User: How does an antibody grip a site crowded with flexible, positively charged lysines, with some hydrophobic side chains among them? The target is a DUF5678 domain-containing protein from the Patescibacteria group.

Target: MKKKITMELVMNNPQYRGYHVVVIAGKVFKAKTGSKASKILDEVHKKYPRETPDITYIPDADTLILWI

Starting Fv: VH: QVQLVQSGAEVKKPGASVKVSCKASGYTITDYVMNWMRQAPGQGLEWMGWIEHGDDEIKYADKFQGRVTFTLDTSISTAYMELSRLRSDDTAVYYCARPDLLDPELPYWGQGTLVTVSS VL: DVVMTQSPLSLPVTLGQPASISCRSSQSLVDEYGEEQLHWYLQKPGQSPQLLIYKASNRFSGVPDRFSGSGSGTDFTLKISRVEAEDVGVYYCMQSDELPYTFGQGTKLEIK

Co-folded model of the target and the binder:
Amino acid sequence: MKKKITMELVMNNPQYRGYHVVVIAGKVFKAKTGSKASKILDEVHKKYPRETPDITYIPDADTLILWI
Amino acid sequence: QVQLVQSGAEVKKPGASVKVSCKASGYTITDYVMNWMRQAPGQGLEWMGWIEHGDDEIKYADKFQGRVTFTLDTSISTAYMELSRLRSDDTAVYYCARPDLLDPELPYWGQGTLVTVSS
Amino acid sequence: DVVMTQSPLSLPVTLGQPASISCRSSQSLVDEYGEEQLHWYLQKPGQSPQLLIYKASNRFSGVPDRFSGSGSGTDFTLKISRVEAEDVGVYYCMQSDELPYTFGQGTKLEIK
């Protein structure tokens, strides 16, 4: 039985901090740059044409601390 | 179409270093992981590690840690693998290979580079 | 490291007959998404490996229908329904569930 990754789970997992994330079909993909995230989005659209991706950037708390 | 074209065969003495190139075309080299494998004559395949410039990630297999270096020259779309302190059991064909963006399987391979280490 | 064990290591086959290659892993290759991280490659003489089957059972683009993959967990099988002369070479399974990625020892398929 496949495990289903949701955006809520991704948002609460520190390994995704500082990454763009694309959640689709119970899977998560991460990218450090928006350019890579955009390419991931194009490829998931081809692979899962009937699924709607959920995409966001997850702030890096350490990076925010350094800037403030 | 994705193509990976590697540098030519090399003959080296023990203790030397070798740098194998892998020129990528048909895609943006910084967007994909580049894997390196080797295959000793008459033997199976061995994963050496990977590099991804876009996410600043490099992984070396423990066996090669400290002797291997992966680099990219994005201006000429070329990946490099450098192996130092060569010994005779490093004689192998070295391959670069690229996965698809979403999955780790390796559909795209270079043609291989024979490196011979002999006294 | 995950150990990948292939059998047989040598496979002489009569042209037009079926062939079957087994791959066994030292631990389950099911990832956190429930997918089998097991792939099959053919290395024809003098060539680099080419992807045949990915994630246990999915035929890569351009691979003939006579190739199929099956299995789950730790036991996987590559089947060729009718062997052709162009199928000669060494077949490898590879796992991508854990680093380092590891390969089986290879199965050399020959026409007898």

Reply: Lysine offers both a charged tip and a hydrocarbon stem, and pairing with either means displacing water. Every structure and binding outcome here comes from computation, not measurement. HC and LC mark the antibody's heavy and light chains, and unprefixed residues are the target's. Numbering is sequential along each chain.

User: Is HC T28->E with LC E35->Y a stronger or weaker binder than the start?

Reply: A weaker one, by prediction. Originally HC T28 hydrogen-bonds to K39, and LC E35 forms a salt bridge with K27. The mutant cannot be placed reliably, so either loss could matter.

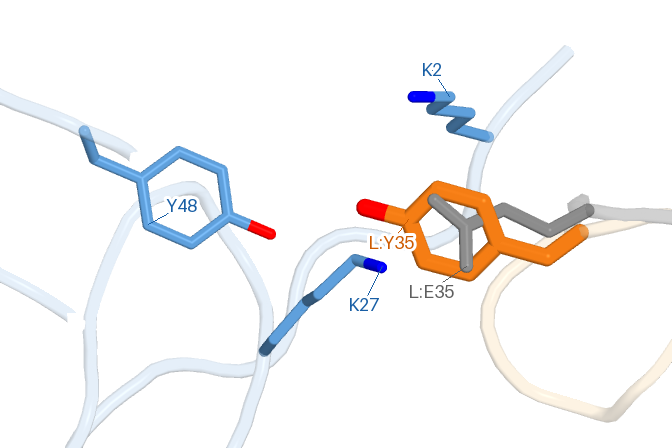
LC E35->Y on the earlier pose near K2, K27 and Y48, with the old side chain gray, the new orange and target residues blue. Only one of the repeated predictions is pictured each time, with dashes for its possible hydrogen bonds; the text counts only contacts that most of the models share.

User: Does HC D103->Y leave affinity intact?

Reply: No, predicted affinity drops, so the start stands. This CDR-H3 aspartate pairs with K47. Removing its charge is a plausible cause, though the tyrosine's position is uncertain.

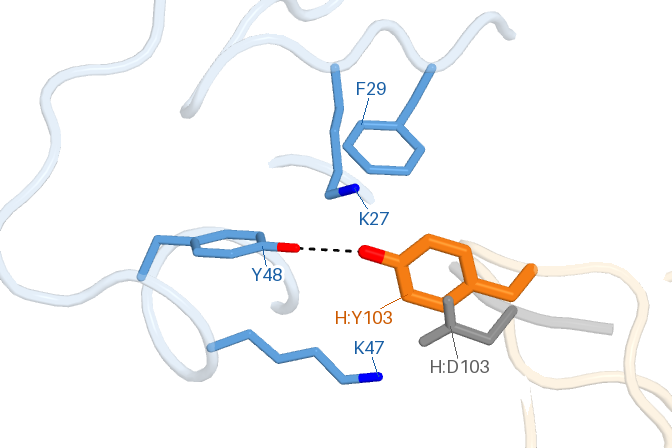
HC D103->Y with K27, F29, K47 and Y48.

User: How does HC E105->Y rank against the start?

Reply: The mutant is predicted to be stronger and is carried forward. The CDR-H3 glutamate has no lasting contact, and the tyrosine only grazes K47. However, HC D100 gains a salt bridge to K47, and LC K55 no longer crowds that like charge, suggesting an indirect benefit.

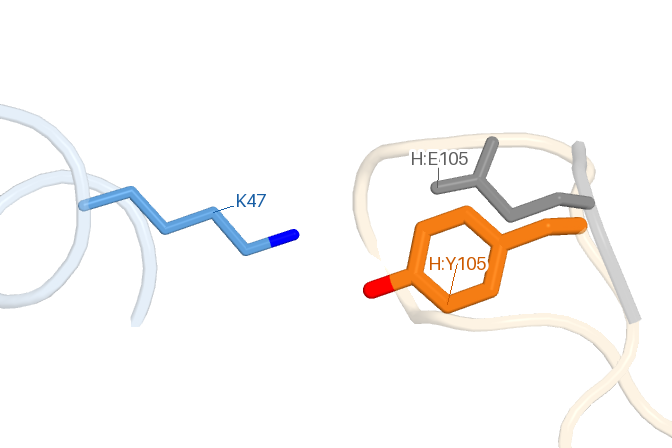
HC E105->Y beside K47.

User: What does LC V30->E do to binding?

Reply: Predicted binding is about unchanged, so valine stays. It rests against K2 from CDR-L1, whereas glutamate hardly reaches that lysine and forms no salt bridge.

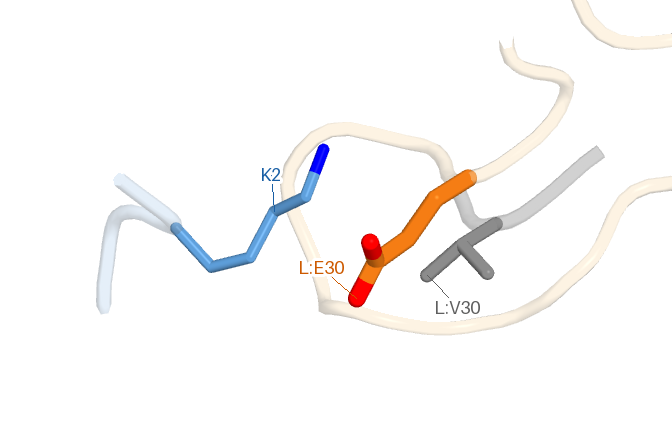
LC V30->E beside K2.

User: Is HC E52->D stronger or weaker than the best design so far?

Reply: Neither; it is modelled as roughly equivalent and is not kept. Both acids pair with K36 from CDR-H2, so either length seems sufficient.

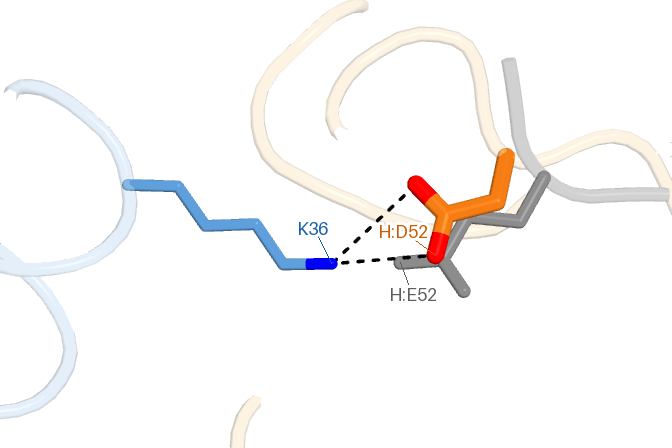
HC E52->D beside K36.

User: Does affinity hold with HC G54->D and HC D55->T?

Reply: Predicted affinity actually increases, and both are kept. HC G54 only brushes K32. The new HC D54 takes over from HC D55 the K36 salt bridge and the hydrogen bond to the K32 backbone, while HC T55 still lies against Y19. HC Y105 also gains a hydrogen bond to K47. The acid may be better placed, but neither mutation is tested alone.

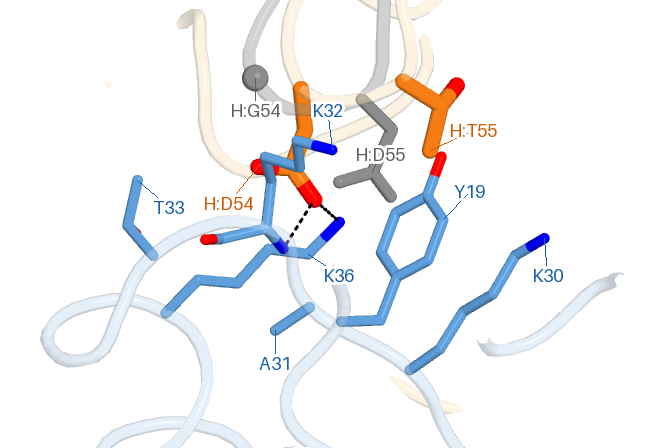
HC G54->D and HC D55->T with Y19, K30, K32 and K36.

User: Which binds more strongly, HC T55->E with LC E35->H, or the best design so far?

Reply: The best design so far, by a wide predicted margin. HC E55 keeps the Y19 contact and adds a salt bridge to K30, but HC D54 loses its bond to the K32 backbone. LC H35 gives up the K27 salt bridge, merely skimming K27 and Y48. Both mutants lacking LC E35 fare worse, which implicates that acid without isolating it.

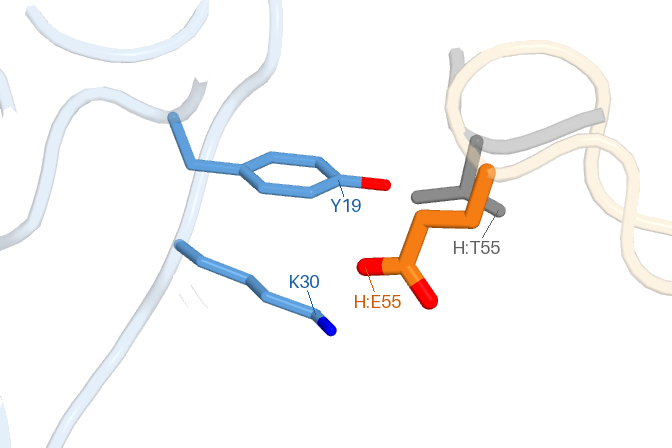
HC T55->E with Y19 and K30.

User: What follows from HC T28->E with LC V30->D?

Reply: Computed binding stays about level, and neither is kept. HC E28, in CDR-H1, loses threonine's hydrogen bond and barely meets K39, while LC D30 gains only a glancing contact with K2. This suggests LC E35->Y was the costly partner of HC T28->E earlier.

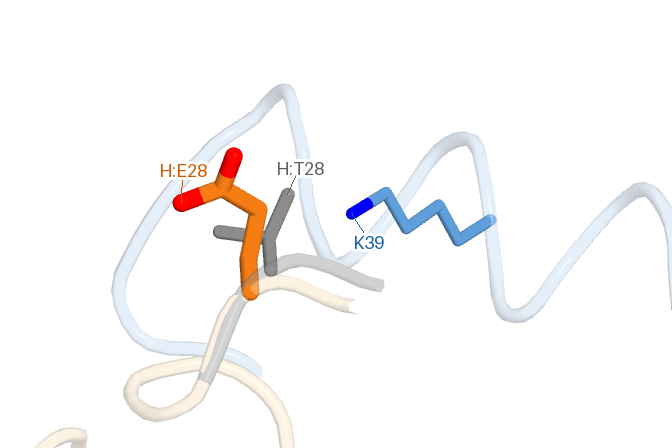
HC T28->E beside K39.

User: Is HC Y105->E with LC E32->L stronger or weaker?

Reply: Weaker, in the prediction. LC L32 leans on K2 just as glutamate does. Reverting HC Y105 removes its hydrogen bond to K47, and the HC D100 bridge to K47 disappears too. The reversion is the likelier cause, given the tyrosine's earlier benefit.

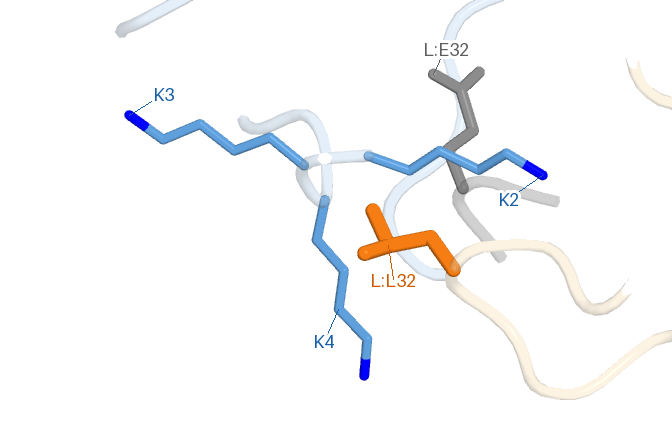
LC E32->L near K2, K3 and K4, with the old binder laid onto the new pose.

User: Do HC T55->D and LC V30->L preserve affinity?

Reply: Yes, expected affinity is essentially intact, though neither is adopted. HC D55 adds a hydrogen bond to Y19 and a salt bridge to K30, while HC D54 loses its bonds to K36 and the K32 backbone, perhaps an even trade. Neither LC V30 nor its replacement steadily engages the target here.

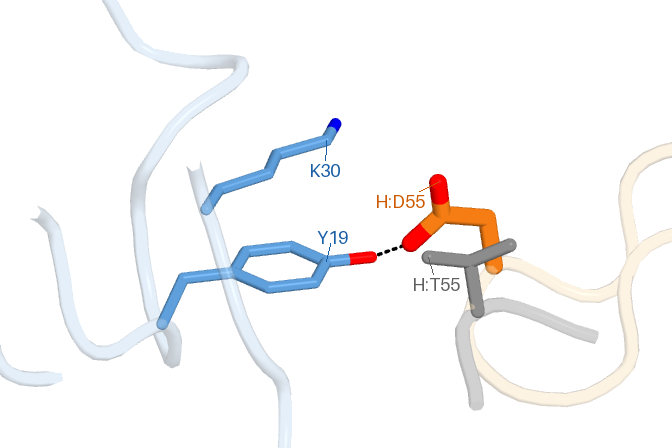
HC T55->D with Y19 and K30.

User: Where does HC T28->A with LC Y33->E rank?

Reply: Below the best design so far in predicted binding. Alanine cannot keep the side-chain hydrogen bond to K39. LC Y33 lies against G26 and K27, whereas glutamate touches K27 without forming a salt bridge. Either mutation could be responsible.

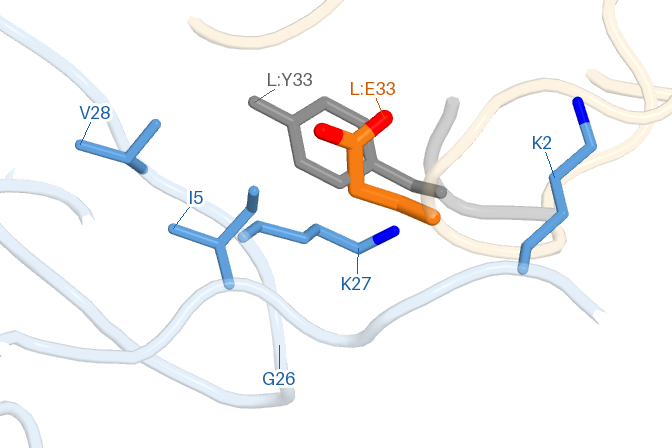
LC Y33->E with K2, I5, G26 and K27.

User: What consequence do HC L101->V and HC L102->D have?

Reply: Predicted binding becomes far weaker. In CDR-H3, HC L101 sits against K39, I40 and E43, and HC L102 against F29, I40, E43, V44 and K47. The mutant has no trustworthy placement, but shortening one leucine and charging the other probably spoils this hydrophobic fit.

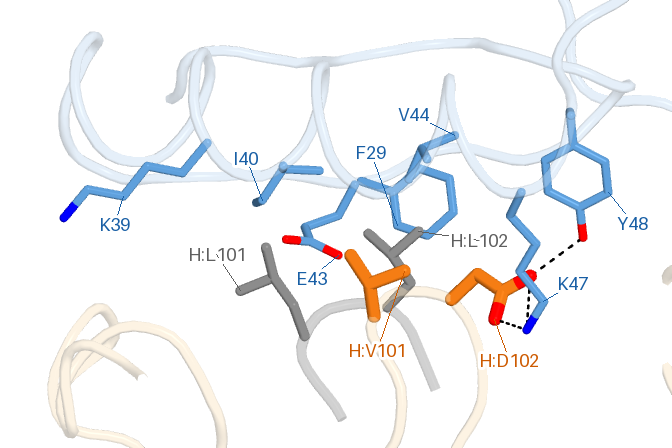
HC L101->V and HC L102->D with F29, K39, I40, E43, V44 and K47.

User: Do LC D31->Y and LC E32->V make a stronger binder or a weaker one?

Reply: A stronger one, as modelled, and both are carried forward. The old acids reach only K2. Now LC Y31 contacts K2 and K27, and LC V32 nestles among K2, K4, G26 and K27. LC Y33 shifts from G26 and K27 to A25 and E51. These lysines seem to reward packing, though the credit belongs to the pair.

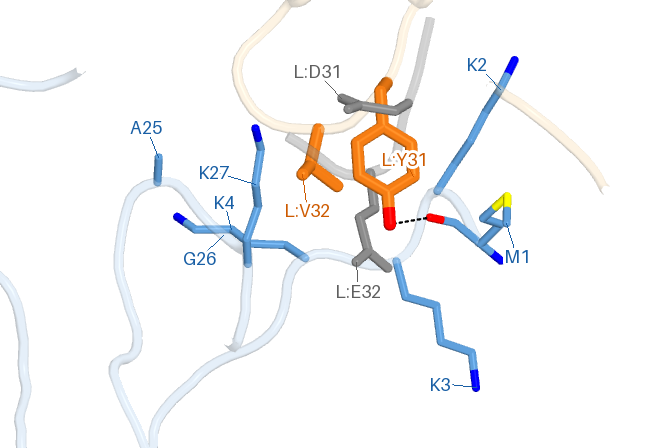
LC D31->Y and LC E32->V near K2, K4, G26 and K27, with the old binder laid onto the new pose.

User: Is affinity maintained with HC E57->Y and HC P99->L?

Reply: No, predicted affinity falls sharply. HC E57 only grazes K30, and neither HC P99 nor either replacement holds a steady contact. LC V32 loses its packing against G26 and K27, but local contacts explain little. Proline may help shape CDR-H3.

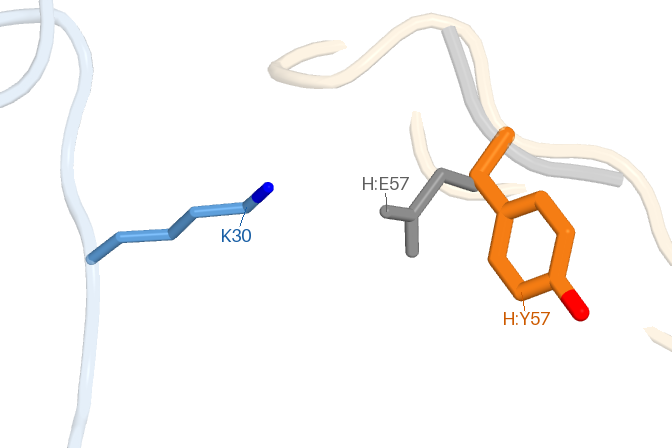
HC E57->Y beside K30.

User: How does HC D100->Q compare with the best design so far?

Reply: It is predicted to bind far more weakly. The aspartate pairs with K47 despite the like charge of nearby E43, while glutamine finds no stable partner. HC D103 also loses a salt bridge to K27, and HC L102 its contact with I40, so this acid may position the whole loop.

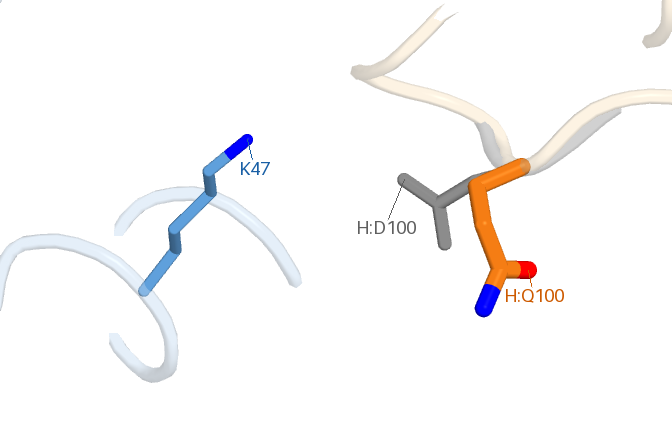
HC D100->Q beside K47.

User: Which design is best overall?

Reply: The one combining HC G54->D, HC D55->T, HC E105->Y, LC D31->Y and LC E32->V. Its predicted binding is far better than the start's, with moderate confidence in the interface.

Sequence: VH: QVQLVQSGAEVKKPGASVKVSCKASGYTITDYVMNWMRQAPGQGLEWMGWIEHDTDEIKYADKFQGRVTFTLDTSISTAYMELSRLRSDDTAVYYCARPDLLDPYLPYWGQGTLVTVSS VL: DVVMTQSPLSLPVTLGQPASISCRSSQSLVYVYGEEQLHWYLQKPGQSPQLLIYKASNRFSGVPDRFSGSGSGTDFTLKISRVEAEDVGVYYCMQSDELPYTFGQGTKLEIK

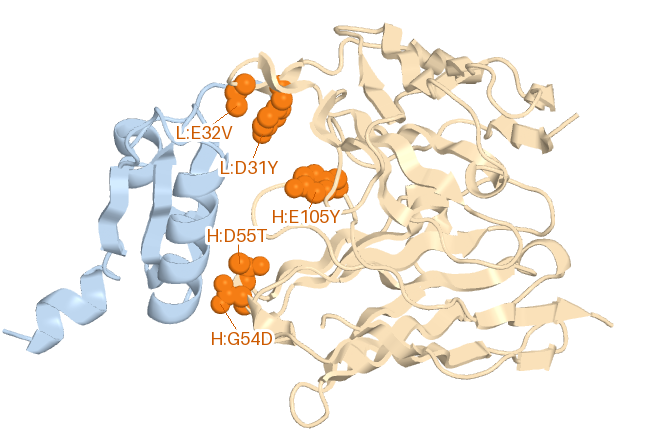
The final complex, target pale blue and binder pale orange, with side chains that differ from the start as orange spheres.

User: What does this target want from a binder?

Reply: The predictions favor a hydrophobic center, HC L101 and HC L102 over F29, I40 and V44, ringed by well-placed acids: HC D100 and HC D103 at K47, HC E52 (or aspartate) and HC D54 at K36, HC D31 at K39, and LC E35 at K27. They also favor uncharged partners for some lysines, with HC Y105 at K47 and LC Y31 plus LC V32 around K2 and K27.

They disfavor replacing the central leucines together, neutralizing HC D100 or HC D103, and changing HC E57 and HC P99 jointly. Losing LC E35 also looks risky. Simply adding an acid near a lysine brings no dependable predicted gain.